The starting design was a 65-residue helical minibinder modelled against a probable bacterial nicotinate-nucleotide adenylyltransferase.

Target: MRLGVLGGSFNPIHHGHLIIARRAAEELRLDRMLLVPTWITPLKSPREIAPGPDRLRMVRLAIRGDDRLDASDIELRRGGVSYTVDTMRALAASGRKLHFVIGSDSLEKIEEWKEIRELARLVTFGIVTRPSYEGLRVPKYIVYRRVAAPLVDISSTEIRERVRRRRSVRYLVPDAVDRYIRRKGLYGGSH

Starting design: MKFDEEFFKQMSEKDRKRIQKLIEKNGITLDEFIKLVERLFGEIEKRGKTPSPADVFEFFFRDDL

Folding the sequences together gives this model.
């Protein structure tokens, strides 16, 4: 089974994430792409950080009906900060390699990541770029494949700000996620 | 290991610019960012691990594609 991982806070998940996740699954010929919400230090204010269970639920709502996307609570169950190598080690089947999806911005400091040499042995990296992008520079010990995706300038920060101001997030997130945010009063937009 | 204002000033210009861009994008101050880093480091220590400055780049920059 070819398994990919896309990590993120998903605070909240939005169409930009979904576009990348689906395109990566296709370009890397994955059987499954796991969206893995990160554990974020809990804040007392609901306006800035949705609790991990809510972020996981929103991911599950967003991907419902997609035959290649799934969600994993592996980092949330651990209940603390997870280095990438720790999560990939836990997901690896004996003798199996995973695909780990990152943006090109992460490459600049990739060699400083915790146990990067072991991580590079565990996974093939999927490096997301715009379709026309060239000039990717990757350390030789990193096995990778390029993922060309139509990158859309959607940010979770903008979405949270719009919710706080009682502005619409239609077409930025799936409708089910929008309804969940409003129903739970996330990000300070409760009615 | 301390991630404080003096450490930030001694980073490479490229790294300072990347962090400054992150700070501006999120509408926070350098002082607030330092507190977030201290929180991250505290959580790493709770896991029995030793934090390092590289953790800033692994955790704060891997999140948004």
């Amino acid at each position: 089974m070819r398994l990919g991982v896309l990590g993120g806070s998903f605070n909240p998940i939005h169409h930009g994430h979904l576009i990348i996740a689906r395109r990566a699954a296709e370009e890397l010929r994955l059987d499954r792409m796991l969206l893995v919400p990160t554990w974020i230090t809990p804040l007392k204010s609901p306006r800035e950080i949705a609790p991990g269970p809510d972020r996981l639920r929103m991911v599950r709502l967003a991907i419902r009906g997609d035959d290649r996307l799934d969600a994993s609570d592996i980092e949330l169950r651990r209940g603390g900060v997870s280095y990438t190598v720790d999560t990939m080690r836990a997901l690896a089947a004996s003798g199996r390699k995973l695909h780990f999806v990152i943006g090109s911005d992460s490459l600049e400091k990739i060699e400083e990541w915790k146990e990067i040499r072991e991580l590079a042995r565990l996974v093939t990296f999927g490096i997301v770029t715009r379709p026309s992008y060239e000039g990717l520079r990757v350390p030789k010990y990193i096995v990778y494949r390029r993922v060309a995706a139509p990158l859309v300038d959607i940010s979770s920060t903008e979405i949270r700000e719009r919710v706080r101001r009682r502005r619409s997030v239609r077409y930025l997130v799936p409708d089910a996620v929008d309804r969940y945010i409003r129903r739970k009063g996330l990000y300070g937009g409760s009615h | 290991m301390k991630f404080d204002e003096e450490f930030f000033k001694q980073m490479s210009e490229k790294d300072r610019k990347r962090i400054q861009k992150l700070i501006e994008k999120n509408g926070i101050t350098l002082d607030e960012f330092i507190k977030l880093v201290e929180r991250l480091f505290g959580e790493i220590e709770k896991r029995g691990k030793t934090p390092s400055p590289a953790d800033v780049f692994e955790f704060f920059f891997r999140d948004d594609l």

The binder's second helix lay against target Asp105, Glu108 and Lys109, and its third against the target loop bearing Val81. Its fourth helix ran past target Tyr83, Thr84 and Trp113, and its tail reached a largely nonpolar pocket lined by target Leu6, Ile20 and Ile102. All structures and binding outcomes described here came from computation, and none was measured.

The first variant, with leucine in place of binder Asp64, was predicted to bind more tightly. The aspartate had made no steady contact, whereas the leucine packed against target Ile20, Ile102, Gly103 and Val128. Binder Leu65 moved off target Leu6 and onto His14, Gly16 and His17. A hydrocarbon side chain probably suited this pocket better than a carboxylate, which is costly to bury. This became the best design so far.

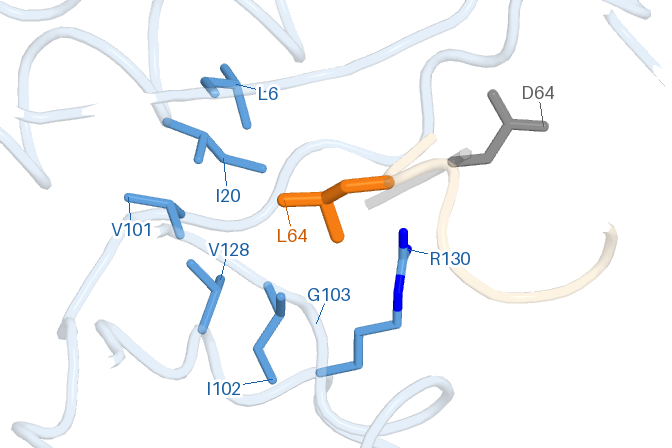
Leucine in place of binder Asp64 near target Ile20, Ile102, Gly103 and Val128, with the old side chain gray, the new one orange and target residues blue. In every panel, a dashed line is a polar contact in that particular model; the text counts only contacts that most of the models share.

With glutamine in place of binder Phe59 and phenylalanine in place of Leu65, predicted binding was far weaker. Phe59 had rested on target Val81, Ser82 and Tyr83, and Leu65 on target His14, Gly16, His17 and Ile20. The variant could not be placed reliably on the target, and neither change could be blamed individually.

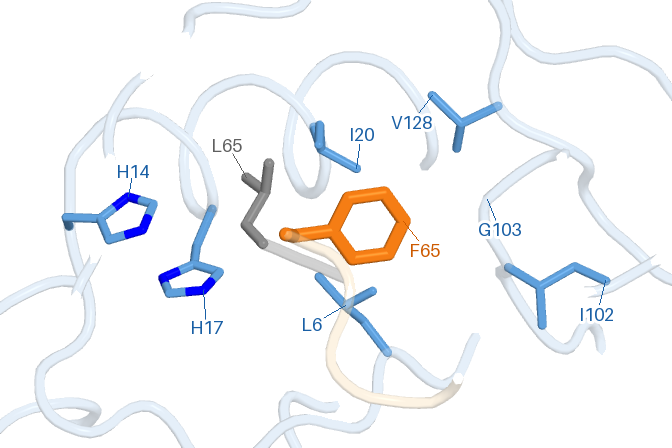
Phenylalanine in place of binder Leu65, with target His14, His17 and Ile20.

Valine in place of binder Ile44 was predicted to be very harmful. Isoleucine had packed on target Val81, but valine, one carbon smaller, only grazed target Tyr83. The salt bridge from binder Lys49 to target Asp86 also disappeared. The position appeared to need enough nonpolar reach to cover Val81.

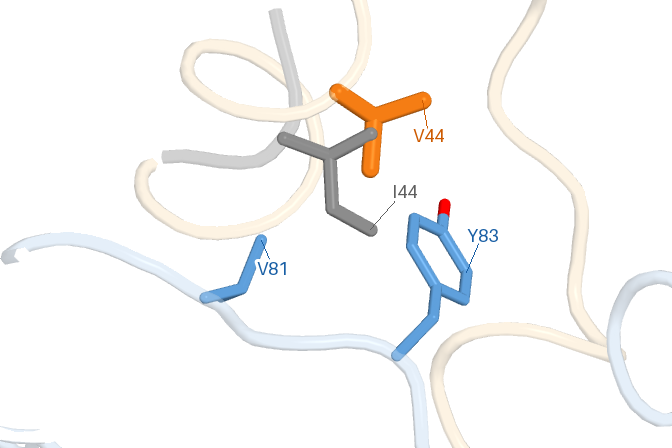
Valine in place of binder Ile44, with target Val81 and Tyr83.

A variant carrying valine in place of binder Leu40 and lysine in place of Asp63 was predicted to bind much more weakly. Valine packed on target Val81, which the leucine had only brushed in the best design so far. Lysine lay against target Gly7 and Gly8 but lost the aspartate's hydrogen bonds to the backbone and side chain of target Ser9, and the binder shifted. Exchanging a hydrogen-bond acceptor for a longer, positive donor may have been costly, although it was not tested alone.

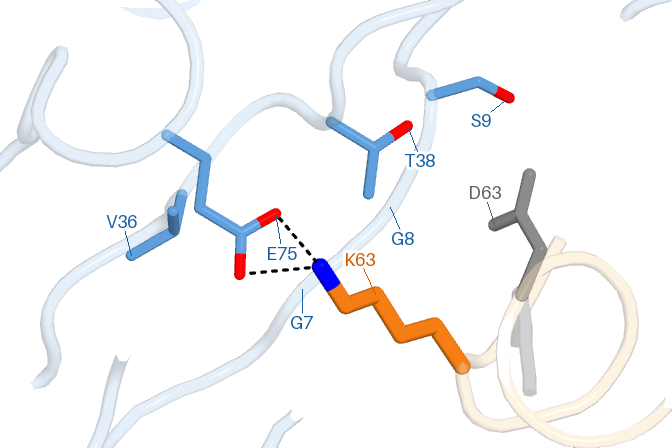
Lysine in place of binder Asp63, with target Gly7, Gly8 and Ser9.

Predicted binding weakened with valine in place of binder Arg39. The arginine had hydrogen-bonded to the backbone of target Thr41 and Lys44, while valine merely packed on Thr41. A long donor side chain likely served the exposed backbone of this loop in a way that a short hydrocarbon could not.

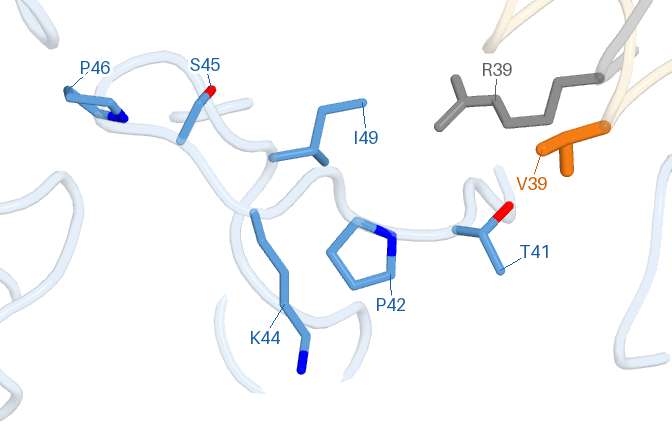
Valine in place of binder Arg39, with target Thr41, Pro42 and Lys44.

Histidine in place of binder Arg18 was predicted to be harmful. It still packed on target Glu108 but lost the hydrogen bond to the backbone of target Asp105. Being shorter and mostly uncharged, histidine was probably a poorer partner for this acidic part of the target helix.

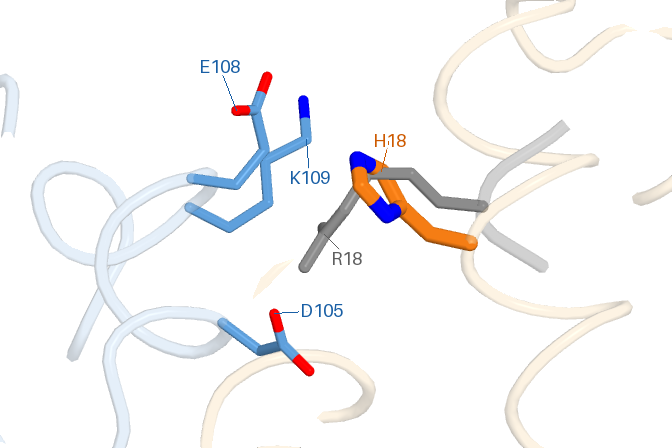
Histidine in place of binder Arg18, with target Asp105, Glu108 and Lys109.

Together, tyrosine in place of binder Ala54 and threonine in place of Phe61 were predicted to be harmless, leaving binding about the same. Tyrosine packed on target Glu112 as alanine had. Position 61 kept its hydrogen bond to target Ser106, which came from the binder's backbone and so needed no particular side chain. This may explain the tolerance, though opposing effects could have cancelled. The pair was not carried forward.

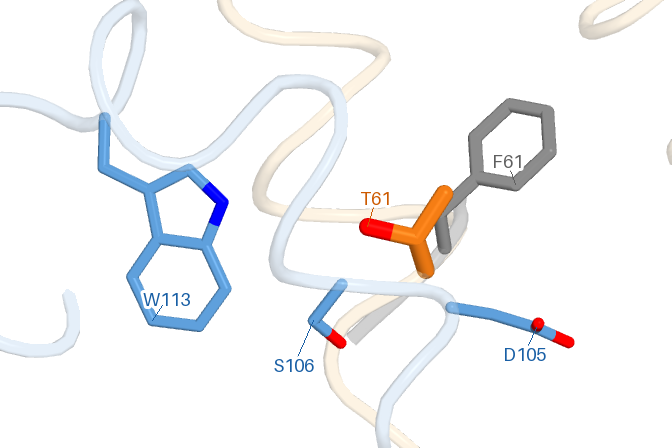
Threonine in place of binder Phe61, with target Asp105, Ser106 and Trp113.

The variant with methionine in place of binder Phe59 and tryptophan in place of Leu65 was predicted to bind far more weakly. Methionine retained the packing on target Val81, Ser82 and Tyr83. Tryptophan left target His14, Gly16 and His17 for Leu6, Ile102, Gly103 and Val128, largely the surface that binder Leu64 had used, and the binder's position shifted. Crowding in the pocket or the loss of a rigid ring at position 59 could each have contributed.

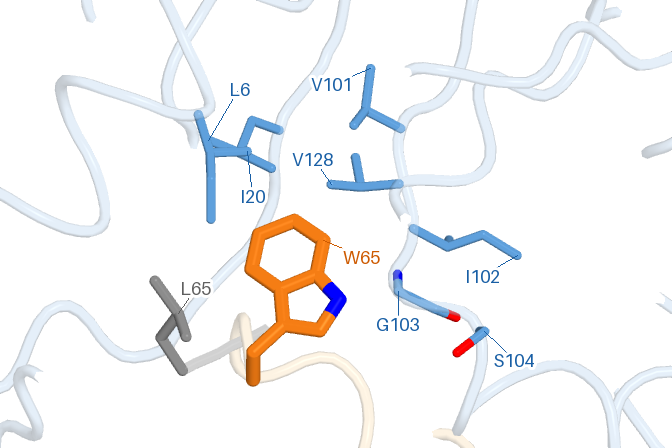
Tryptophan in place of binder Leu65, with target Leu6, Ile20, Ile102, Gly103 and Val128.

Proline in place of binder Phe60 was predicted to be severely harmful. The phenylalanine had packed on target Pro42 and Leu43, and no dependable binding arrangement emerged for the variant. Besides removing the ring, proline probably distorted the fourth helix, since it lacks the backbone NH that helical hydrogen bonding requires.

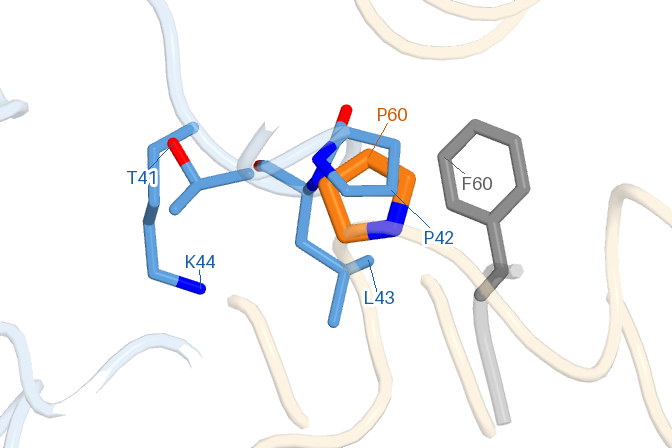
Proline in place of binder Phe60, overlaid on the earlier design's pose, with target Pro42 and Leu43.

Tyrosine in place of binder Phe59 gave much weaker predicted binding. The tyrosine formed a hydrogen bond to the backbone of target Thr41 and still touched Val81, but it no longer packed on target Ser82 or Tyr83. Accommodating the hydroxyl seemingly drew the ring out of a close fit. Together with the glutamine and methionine variants, this suggested a site suited to phenylalanine's particular shape.

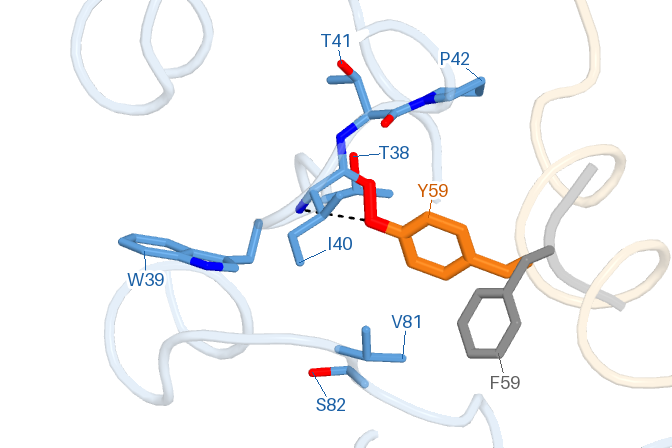
Tyrosine in place of binder Phe59, with target Thr41, Val81 and Ser82.

With tryptophan in place of binder Leu36 and isoleucine in place of Leu40, the design was predicted to bind more tightly. Leu36 had touched only target Leu43, whereas the broad indole spread across target Ile40, Pro42, Leu43 and Lys44. The binder's new isoleucine settled on target Pro42 and Val81. Binder Phe33 also gained target Leu43 and binder Ile44 gained target Tyr83, although binder Arg39 lost its bond to target Thr41. Fuller coverage of these nonpolar loop residues was the likely benefit, but the two changes were not separated. Both were carried forward as the best design so far.

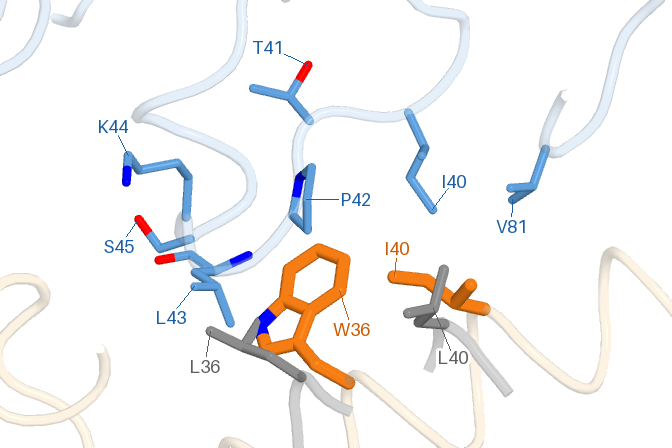
Tryptophan in place of binder Leu36 and isoleucine in place of binder Leu40, with target Ile40, Pro42, Leu43, Lys44 and Val81.

Glutamine in place of binder Arg18 was predicted to be very harmful. In the best design so far, the arginine packed on target Glu108 and Lys109 and formed a salt bridge with Glu108. Glutamine offered only a neutral hydrogen bond to Glu108, and binder Leu22 and Asn26, further along the helix, lost contact with target Leu43. As with histidine, the result pointed to a need for arginine's length and charge.

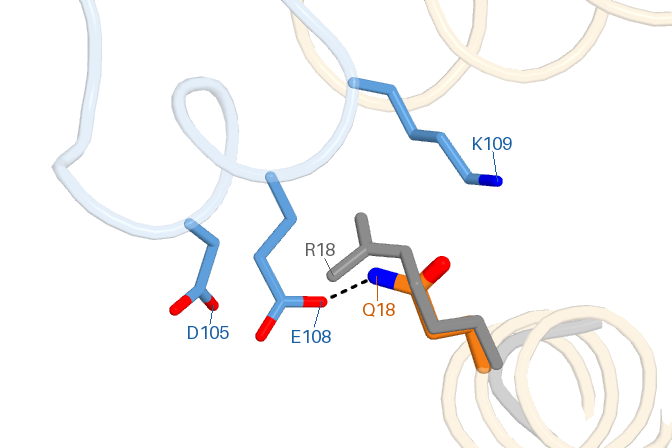
Glutamine in place of binder Arg18, with target Asp105, Glu108 and Lys109.

Combining glutamine in place of binder Arg18 with asparagine in place of Ile44 was predicted to weaken binding greatly. Glutamine packed on and hydrogen-bonded to target Glu108, again without a salt bridge. The small, polar asparagine stayed on target Val81 but lost Tyr83. Because glutamine alone had already caused a large predicted loss, the asparagine's share was unclear.

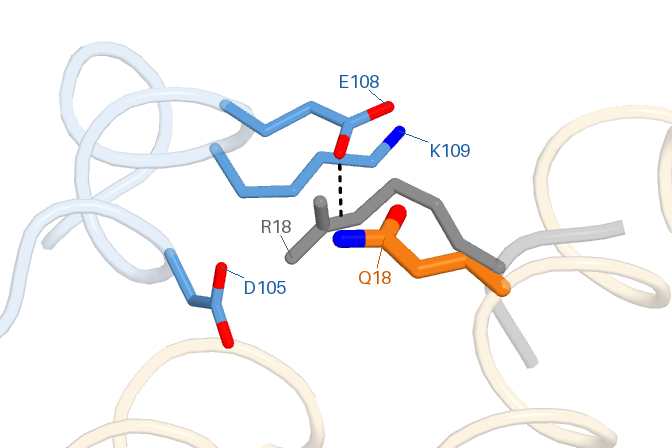
Glutamine in place of binder Arg18 in the paired variant, with target Asp105, Glu108 and Lys109.

A variant with threonine in place of binder Phe57 was predicted to bind much more weakly. Threonine still packed on target Lys109, but the hydrogen bond from the binder's backbone to target Trp113 was gone, as was binder Arg47's packing on target Arg78 and Gly80. A small, branched residue that favors helices less may have unsettled the fourth helix, although the contacts only partly explained so large a loss.

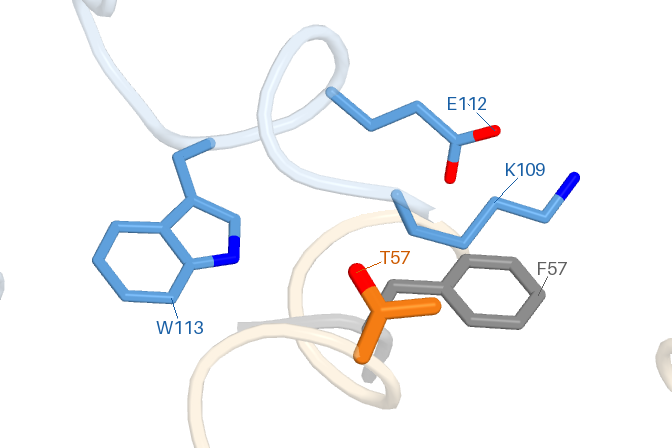
Threonine in place of binder Phe57, with target Lys109, Glu112 and Trp113.

Leucine in place of binder Phe57, together with glutamate in place of Phe61, was predicted to be highly harmful. The original residues had contacted target Lys109, Trp113 and Ser106, but the variant's placement was too uncertain to assign new contacts. Leucine may have been an inadequate substitute for the ring, or glutamate may have been repelled by nearby target Asp105.

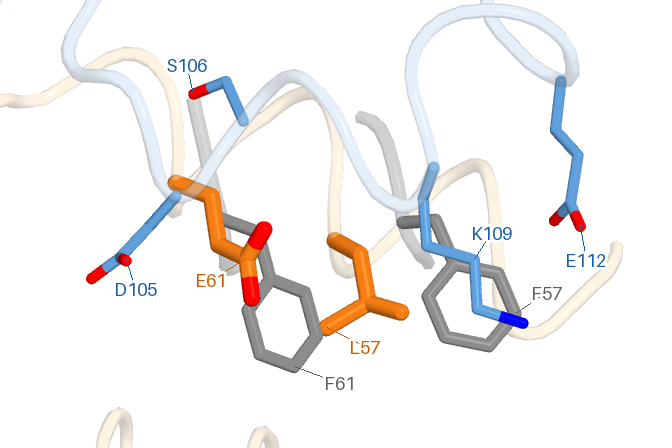
Leucine in place of binder Phe57 and glutamate in place of binder Phe61, with target Asp105, Ser106, Lys109 and Glu112.

Asparagine in place of binder Arg62 was predicted to bind more weakly. Arginine had packed on target Trp113 while hydrogen-bonding to target Thr84 and the backbone of Ser82. Asparagine kept the Trp113 contact but bonded to target Ser106 instead, and binder Phe61 lost its own bond to that serine. The shorter side chain apparently could not span the distance to the loop.

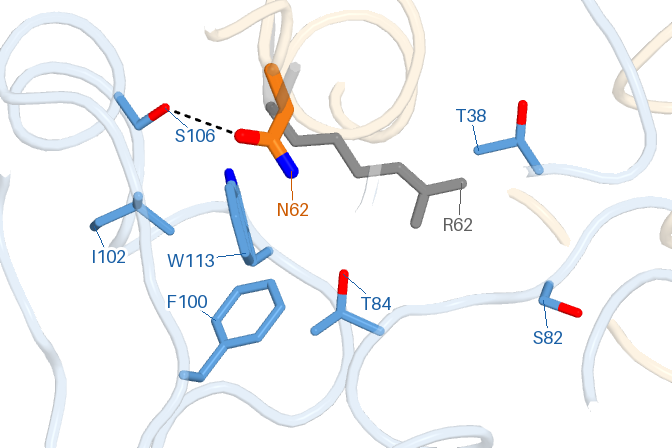
Asparagine in place of binder Arg62, with target Ser82, Thr84, Ser106 and Trp113.

Predicted binding fell sharply with tyrosine in place of binder Leu22 and phenylalanine in place of Glu43. Leucine had packed on target Leu43, but tyrosine found no lasting partner, and binder Asn26 lost target Leu43 and Lys44. Phenylalanine kept the glutamate's contact with target Trp39 but not with Val81. The rings seemed to fit these sites poorly, though their separate effects were unknown.

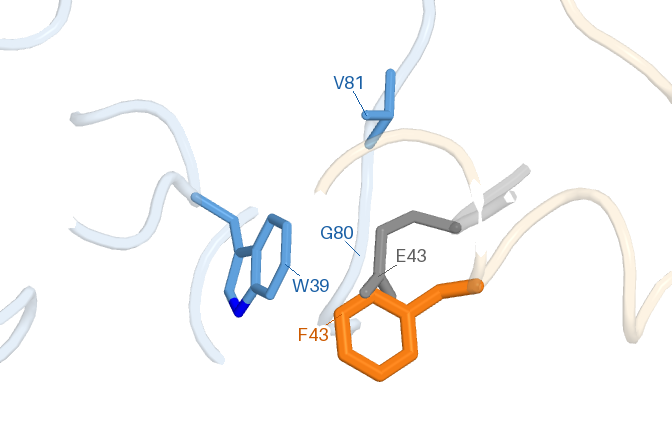
Phenylalanine in place of binder Glu43, with target Trp39, Gly80 and Val81.

Alanine in place of binder Phe60 was predicted to be harmful. Its methyl group made no steady contact with the target, leaving none of the ring's packing on Pro42 and Leu43. Since alanine suits helices, this suggested that the ring itself mattered, and that the larger predicted loss with proline had included damage to the backbone.

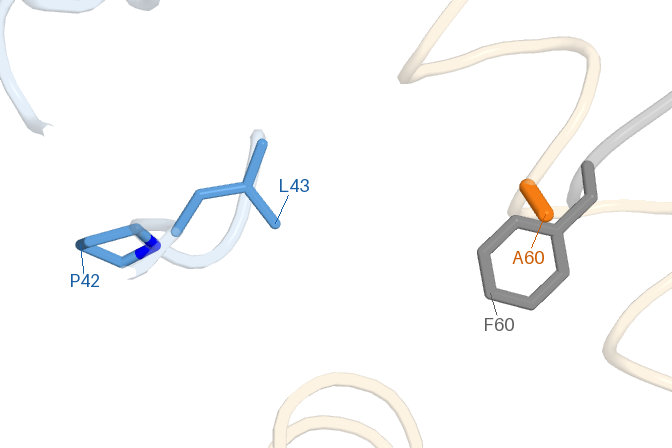
Alanine in place of binder Phe60, with target Pro42 and Leu43.

The best design overall carried leucine in place of Asp64, tryptophan in place of Leu36 and isoleucine in place of Leu40. It was predicted to bind far more tightly than the starting design, with a confidently modelled interface.

Final design: MKFDEEFFKQMSEKDRKRIQKLIEKNGITLDEFIKWVERIFGEIEKRGKTPSPADVFEFFFRDLL

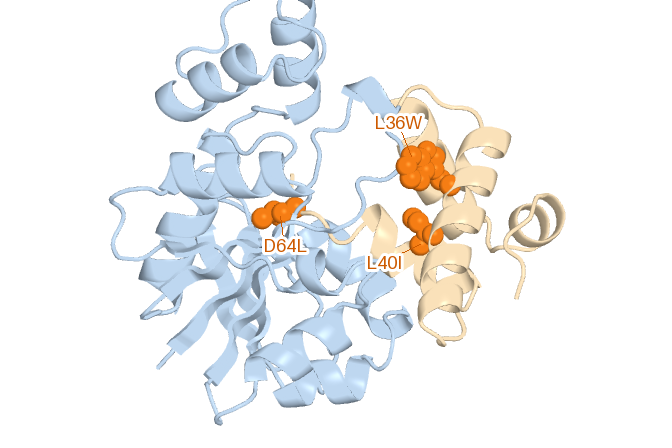
The whole final complex, with the target pale blue, the binder pale orange and the side chains that differ from the start as orange spheres.

For this target, the predictions favored close nonpolar coverage of the loops and the pocket. Binder Trp36, Ile40 and Phe60 covered the loop around target Pro42 and Leu43, with the first two supported only as a pair. Binder Ile44 and Phe59 fitted against target Val81 and Tyr83, binder Phe57 lay on target Lys109, and binder Leu64 and Leu65 occupied the pocket around target Ile20. At polar sites the predictions favored long, positive donors: binder Arg18 at target Glu108, binder Arg62 at target Ser82 and Thr84, and, in an earlier design, binder Arg39 at the backbone of target Thr41 and Lys44.

The predictions disfavored shortening those arginines, shrinking binder Ile44, Phe57 or Phe60, adding a hydroxyl to Phe59 and putting proline in the fourth helix. On the weaker evidence of paired changes, they also argued against lysine at binder position 63 and aromatic rings at 22, 43 and 65. Added bulk was favored only where it met nonpolar target surface and left the neighboring packing largely intact.